# Interface substitutions in a nanobody against a DUF4102 protein

The target was a DUF4102 domain-containing protein from *Mesorhizobium* sp., possibly a single domain of it. The site comprised a helix and the loop following it.

Target sequence: MAHGESAVKITKRTVDAVKANGTDFYVFDSELIGFGIRVRSTGAMSYIVRYRAGSGRSAPVKRVTIAKVGKVTPDQARDVADITRVAEIRGGRLS

Starting nanobody (VHH) sequence: DVQLVESGGGLVQPGGSLRLSCAASESFSSGRTMAWYRQGPGEQRELVAVITKFGRTRYADSVKGRFTISRDNAKNMVYLLMSNLRPEDTAVYYCNRMWGGPWGQGTQVTVSS

Predicted starting complex, target first:
């Protein structure tokens, strides 16, 4: 899950600066690989986490919606994204 | 140059308790999900417990209900309180970031009657 597009630390300032452009797109976080914002063509924004579900490079990539932007802070969303990924990737070896 | 130091291990009888400490630099640990791992004799290193920046936790089934991970973000400390210890908990315990980083020396925990 290499990150190369639009890598930026997601903060309130970053979120407030996002502008809809008539397409769906993502802004990915520079601090937590796979954490990002999904921006809909309408301007609706949600925090997401993208990760491989399981070990190895052949494991399927999943994308999970965390919360709508505005319902939690970016740091809280990152926190939820991280624990979500741990639970999924470690295959129930953690609970 | 040292980014984390584990301490608090020792020799303890079954049923006993220990509290491990991980002193990490701010640049290494601040804002990061932290974890305790352990490696028993002849075994691969395994994840034991995880704690996020805001205190969300997860535990390996083998330690759930007996171990408690906690952190003090102001002091860049991570702790593992181990209770009702068993011989199979014997291992070198390591603290690290959940998603990578260099390993410290660890701290030896030995549970033996």
């Amino acid at each position: 899950m290499a990150h190369g597009e639009s890598a930026v630390k997601i903060t309130k300032r970053t979120v407030d600066a996002v502008k809809a452009n008539g397409t769906d797109f993502y802004v990915f976080d520079s601090e937590l690989i796979g954490f990002g914002i999904r921006v809909r063509s309408t301007g609706a924004m949600s925090y997401i986490v993208r990760y491989r579900a399981g070990s190895g490079r052949s494991a399927p990539v999943k994308r999970v919606t965390i919360a709508k932007v505005g319902k939690v802070t970016p740091d809280q969303a990152r926190d939820v994204a991280d624990i979500t990924r741990v639970a999924e990737i470690r295959g129930g070896r953690l609970s | 140059d040292v980014q984390l130091v584990e301490s608090g291990g020792g020799l303890v009888q079954p049923g006993g308790s220990l509290r491990l400490s991980c002193a990490a630099s701010e640049s290494f640990s601040s804002g990061r999900t932290m974890a305790w791992y352990r490696q028993g004799p002849g075994e691969q290193r395994e994840l034991v417990a995880v704690i996020t920046k805001f205190g969300r936790t997860r535990y390996a089934d083998s330690v759930k209900g007996r171990f408690t991970i906690s952190r003090d973000n102001a002091k860049n400390m991570v702790y593992l309180l181990m209770s009702n210890l068993r011989p199979e908990d014997t291992a070198v315990y390591y603290c690290n970031r959940m998603w990578g980083g260099p390993w410290g020396q660890g701290t030896q925990v030995t549970v033996s009657s």

Structures and outcomes alike were computed, so every statement about binding is a prediction. Numbering is sequential along each chain, not by an antibody scheme. Residues cited from Asp75 to Ser95 belong to the target, and all others to the binder. Each design modified the best so far, called the working design.

## 1. Val50Ile + Phe54Val + Arg56Glu

Val50Ile + Phe54Val + Arg56Glu, all in CDR2, gave far lower predicted affinity than the starting nanobody. No reliable pose emerged. Arg56 had formed a salt bridge with target Asp79, which glutamate would probably repel.

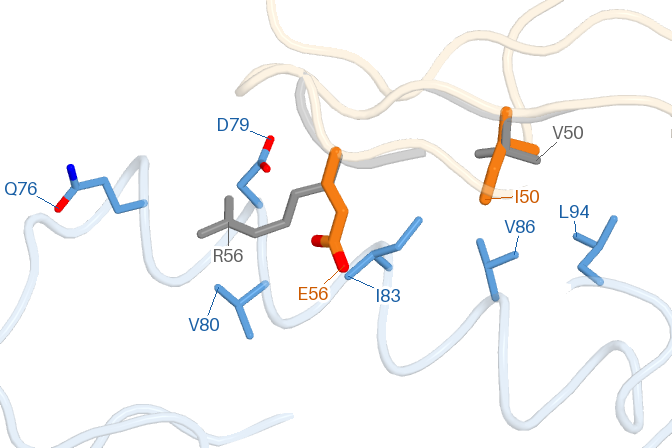
Val50Ile and Arg56Glu overlaid on the earlier pose, with old side chains gray, new ones orange, and target residues including Asp79 and Val86 blue. These views use one predicted model apiece and draw its polar contacts as dashes; the text goes by what most predictions agree on, which may be fewer bonds.

## 2. Thr52Ser + Arg56Asn + Trp99Gly

Thr52Ser + Arg56Asn + Trp99Gly scored below the working design. Ser52 and Asn56 hydrogen-bonded to target Asp79, but glycine gave up Trp99's hydrogen bond to Asp82 and its packing along the helix, a plausible source of the decline.

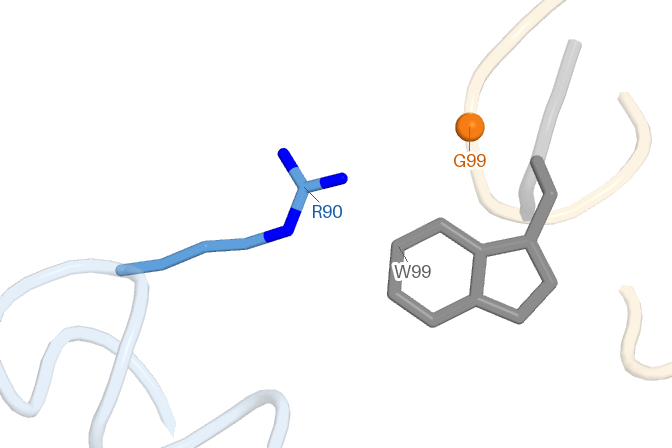
Trp99Gly near target Arg90, with the old binder overlaid on the new pose.

## 3. Val50Asp + Lys53Leu + Arg58Lys

Val50Asp + Lys53Leu + Arg58Lys made a much poorer predicted binder, with no dependable placement. Val50 had rested against target Val86, a poor neighbor for a charge, and leucine could not reproduce Lys53's salt bridge to Asp75.

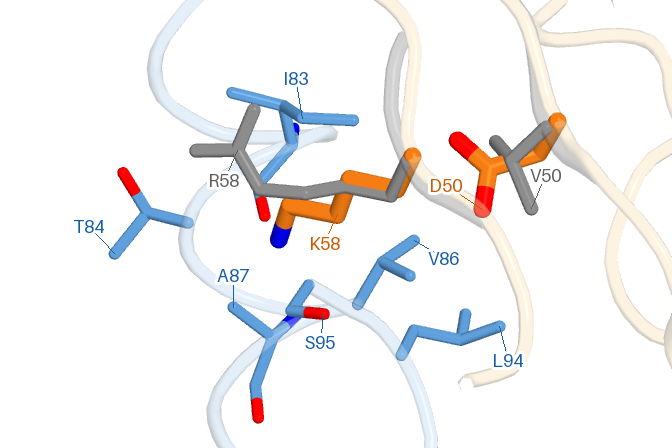
Arg58Lys and Val50Asp overlaid on the earlier pose, near target Ile83, Val86 and Leu94.

## 4. Thr52Tyr + Arg58Met

Predicted affinity was far lower with Thr52Tyr + Arg58Met, and the pose was uncertain. Tyrosine may have been too large for Thr52's place against target Asp79 and Ile83, while methionine removed the charged tip of a residue reaching Leu94 and Ser95.

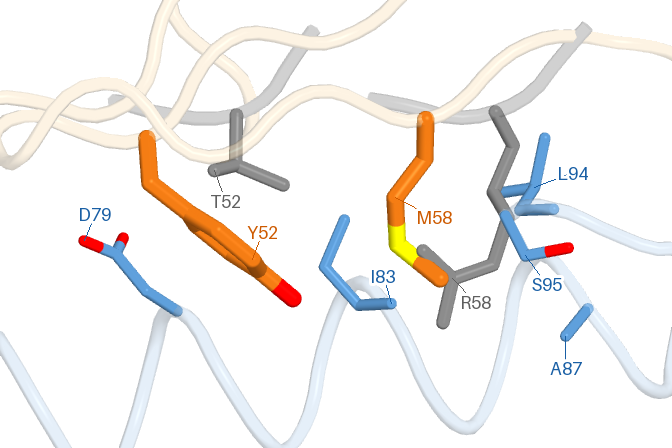
Arg58Met and Thr52Tyr with target Asp79, Ile83 and Ser95.

## 5. Thr52Ser + Phe54Met

Thr52Ser + Phe54Met made a better predicted binder and became the working design. Ser52 kept the hydrogen bond to target Asp79, and Met54 preserved the packing against Asp75, Gln76 and Asp79. Val50 gained contact with target Leu94, while Lys53 lost its salt bridge. These contacts did not clearly explain the gain.

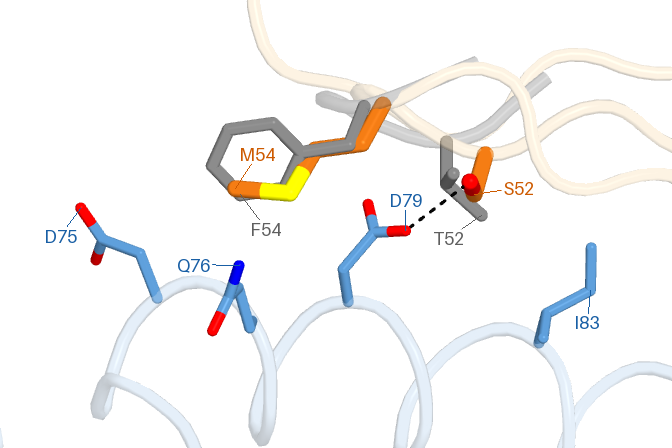
Phe54Met and Thr52Ser with target Asp75, Gln76, Asp79 and Ile83.

## 6. Thr33Leu + Arg56Asn + Met98His

Thr33Leu + Arg56Asn + Met98His scored above the working design and was carried forward. In CDR1, Leu33 exchanged a hydrogen bond to target Asp82 for packing against Asp82, Ile83 and Val86. Asn56 replaced the Asp79 salt bridge with a hydrogen bond, and His98 in CDR3 still touched Val86 but not Arg90. Better coverage of the helix's nonpolar face may have outweighed the losses, which included Trp99's hydrogen bond.

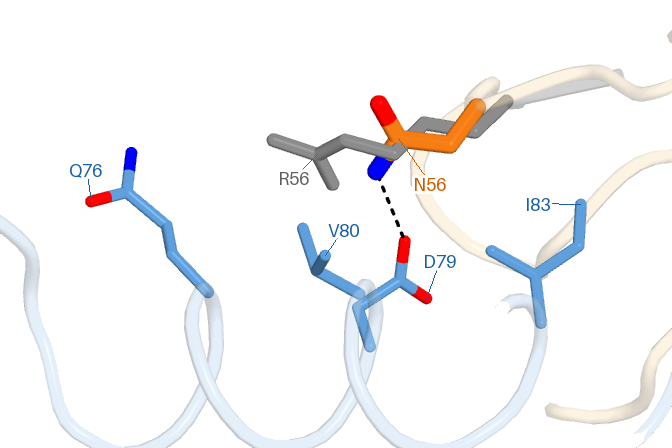
Arg56Asn with target Asp79, Val80 and Ile83.

## 7. Asn56Ala + Tyr59Pro

Asn56Ala + Tyr59Pro was expected to hurt. Ala56 touched target Ile83 but lost the hydrogen bond to Asp79. Tyr59's backbone bond to target Ser95 also disappeared, consistent with proline's rigid backbone and missing amide hydrogen.

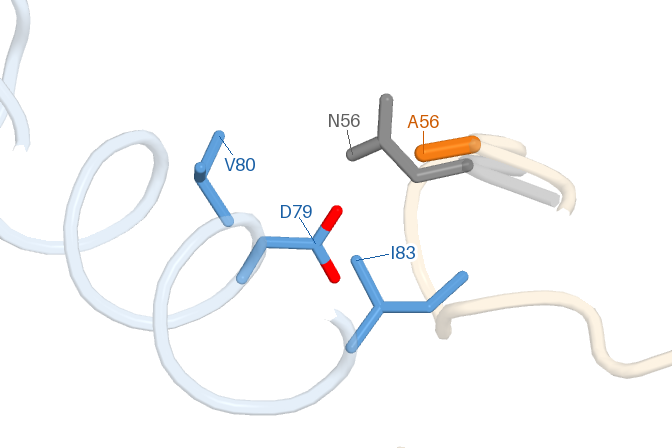
Asn56Ala with target Asp79, Val80 and Ile83.

## 8. Asn56Ser + Arg58Met

Asn56Ser + Arg58Met scored far below the working design. The shorter Ser56 no longer bonded to target Asp79, and Met58 retained packing against Ile83, Ala87 and Leu94 but lost Ser95. Nonpolar contact alone seemed insufficient for this pair.

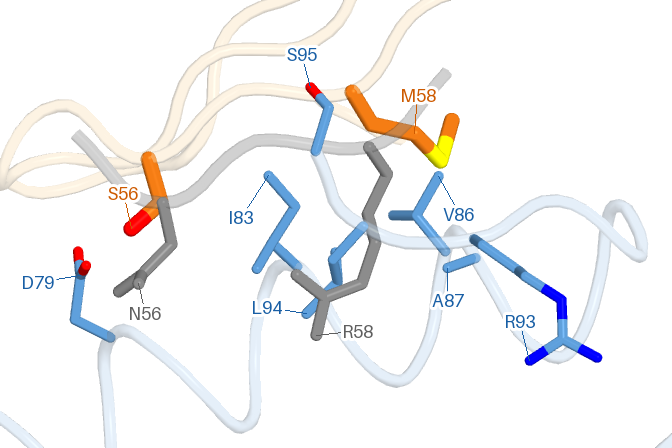
Arg58Met and Asn56Ser with target Asp79, Ile83, Ala87 and Ser95.

## 9. Ile51Trp + Ser52Phe + Arg58Tyr

With Ile51Trp + Ser52Phe + Arg58Tyr, the nanobody was expected to be a much weaker binder. It could not be placed reliably. Ile51 had only grazed target Ile83, but Ser52 and Arg58 had lain against it, where aromatic rings may have caused crowding. Phenylalanine also lacked the hydroxyl for bonding to Asp79.

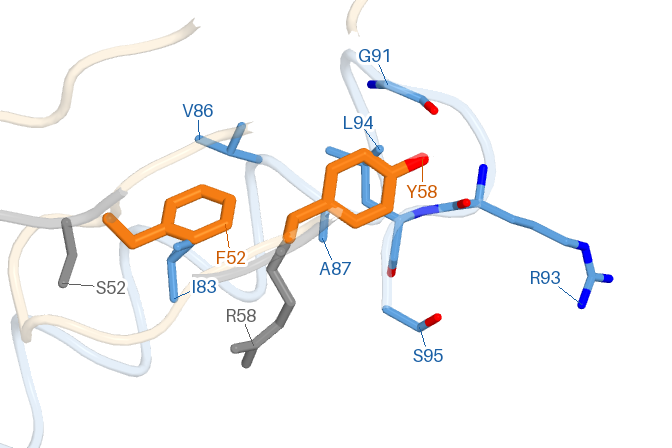
Arg58Tyr and Ser52Phe overlaid on the earlier pose, near target Ile83, Ala87 and Leu94.

## 10. Leu33Phe + Met54Gly

Leu33Phe + Met54Gly lowered predicted affinity. Phe33 gained a backbone hydrogen bond with target Asp82 but lost Ile83. Gly54 kept the backbone bond to Asp79 while giving up methionine's packing. The lost side-chain contacts probably mattered more than the gains, which included renewed packing by Trp99.

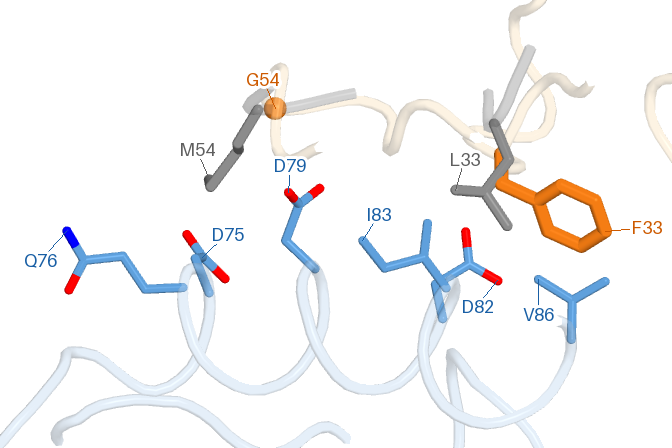
Leu33Phe and Met54Gly with target Asp75, Gln76, Asp82 and Ile83.

## 11. Ser52Thr + Tyr59Arg

Ser52Thr + Tyr59Arg produced a poorer predicted binder. Thr52 maintained the hydrogen bond to target Asp79, but the pose shifted and Arg59 made no persistent contact. Loss of the backbone bond to Ser95 may have contributed.

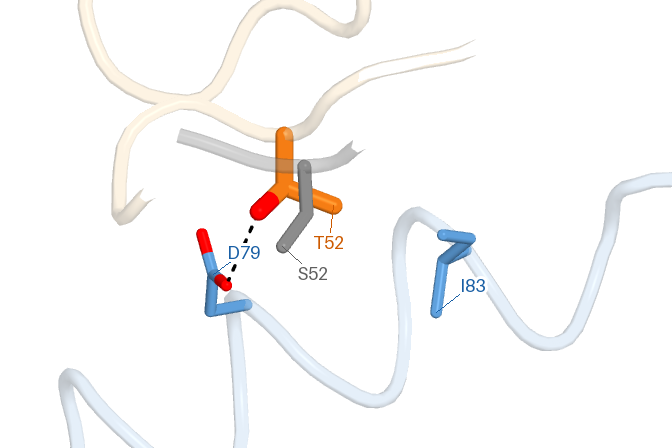
Ser52Thr with target Asp79 and Ile83.

## 12. His98Ile + Trp99Asn

Predicted affinity was higher with His98Ile + Trp99Asn, and both entered the working design. Trp99 had by then lacked a stable target contact, whereas Asn99 hydrogen-bonded to target Arg90. Ile98 met Val86 as histidine had, but with a fully nonpolar side chain. Either change could have supplied the gain.

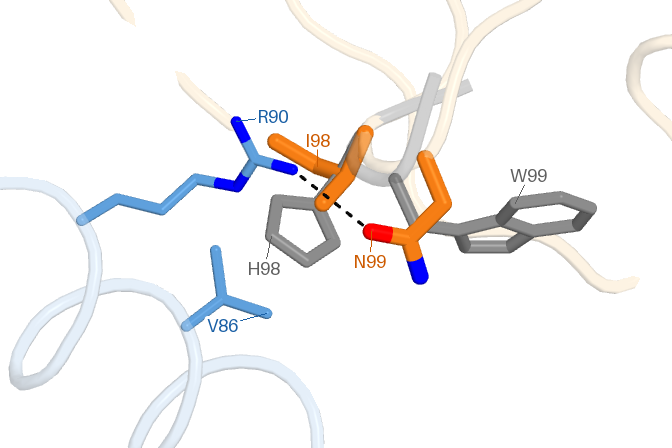
His98Ile and Trp99Asn with target Val86 and Arg90.

## 13. Ile51Phe + Ile98Tyr

Ile51Phe + Ile98Tyr scored below the new working design. Tyr98 added packing and a hydrogen bond to target Arg90, while Phe51 made no lasting contact. Arg58 lost the hydrogen bond to target Thr84 that it made in the working design, suggesting that the added bulk disturbed the fit elsewhere.

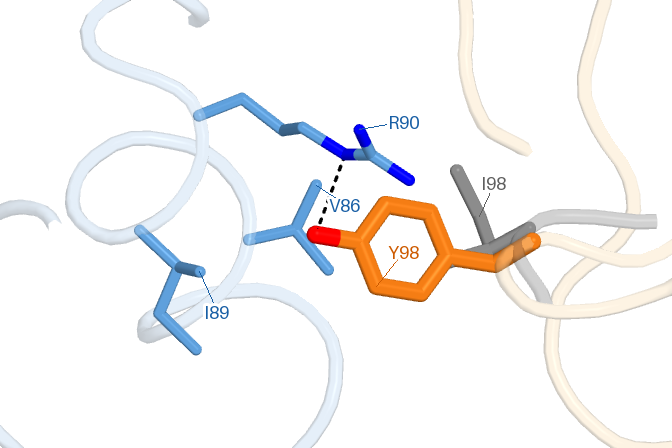
Ile98Tyr with target Val86, Ile89 and Arg90.

## 14. Ser52Tyr + Arg58His + Tyr59Glu

Ser52Tyr + Arg58His + Tyr59Glu was expected to hurt greatly and yielded no trustworthy pose. The replaced residues had hydrogen-bonded to target Asp79, Thr84 and Ser95, respectively, so attachment to both helix and loop was probably disrupted.

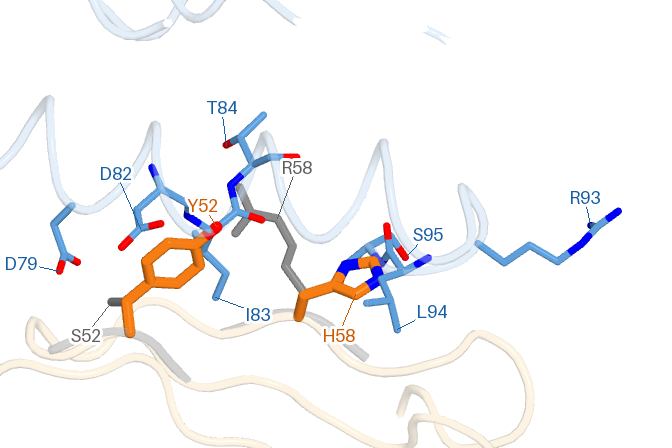
Arg58His and Ser52Tyr overlaid on the earlier pose, near target Asp79, Thr84 and Ser95.

## 15. Val50Thr + Arg58Thr

A far poorer predicted binder resulted from Val50Thr + Arg58Thr. Both threonines touched target Ile83, but Thr58 lost Thr84 and Ser95. The pose moved, and the bonds from binder Tyr59 and Lys64 to Ser95 disappeared, suggesting that the long arginine had helped hold the loop.

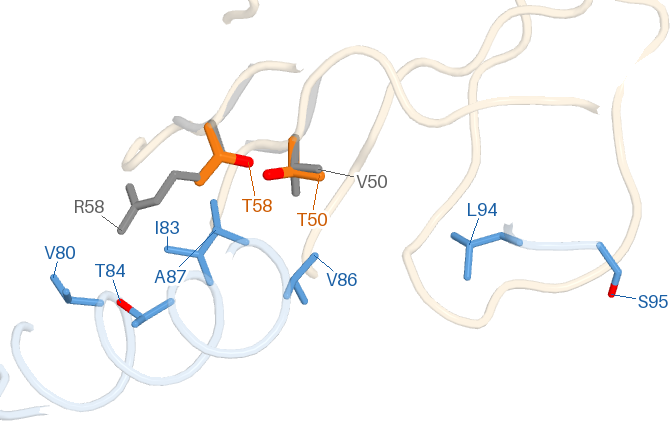
Arg58Thr and Val50Thr with target Ile83, Thr84 and Ser95.

## 16. Ser52Ala + Ile98Leu

Ser52Ala + Ile98Leu gave much lower predicted affinity. Leu98 still touched target Val86 and added packing and a backbone hydrogen bond with Arg90. Ala52 lost the hydrogen bond to Asp79, the likelier cause, although neither substitution was tested alone.

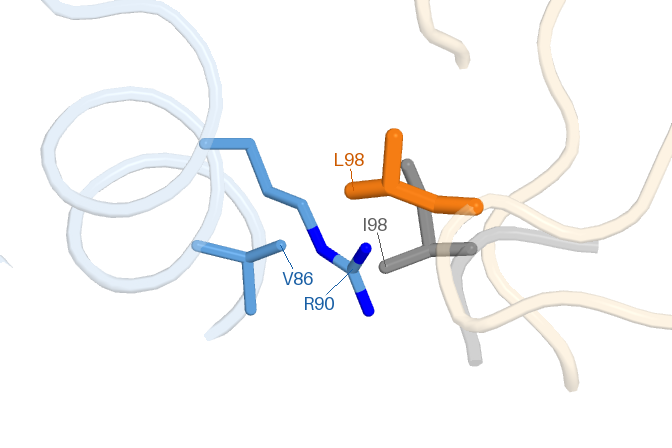
Ile98Leu with target Val86 and Arg90.

## The final design and what the predictions favored

Design 12 was the best overall, carrying Thr33Leu + Thr52Ser + Phe54Met + Arg56Asn + Met98Ile + Trp99Asn relative to the start. It was a far better predicted binder than the starting nanobody, with a confidently modelled interface.

Final sequence: DVQLVESGGGLVQPGGSLRLSCAASESFSSGRLMAWYRQGPGEQRELVAVISKMGNTRYADSVKGRFTISRDNAKNMVYLLMSNLRPEDTAVYYCNRINGGPWGQGTQVTVSS

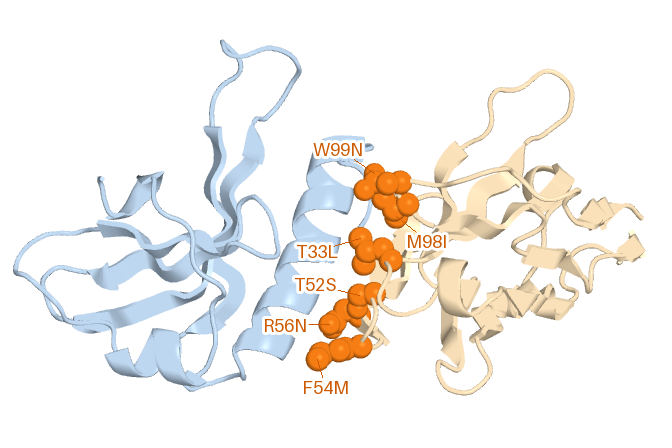
The final complex, with the target pale blue, the binder pale orange and side chains differing from the start as orange spheres.

Because substitutions always came in groups, individual preferences remained inferences. The predictions favored hydrogen bonding around target Asp79, supplied by a small hydroxyl-bearing residue at binder position 52, asparagine at 56, and backbone bonds at 53 and 54. Methionine at 54 added packing against that end of the helix. Aliphatic side chains at 33, 50 and 98 covered the nonpolar patch of target Ile83 and Val86, and polar Asn99 met Arg90.

They also favored keeping binder Arg58, which spanned target Ile83, Thr84, Ala87 and Ser95; every design replacing it scored far lower. Tyr59's backbone and the framework residues Leu47 and Lys64 completed the contact with the target loop.

Changes to avoid, judging from the poorer predicted binders, were aromatic residues or alanine at 52, polar residues at 50, acidic or very short side chains at 56, glycine at 54 or 99, and replacement of Ile51 or Tyr59. Extra contacts with target Arg90 did not compensate when CDR2 lost hydrogen bonds to the helix.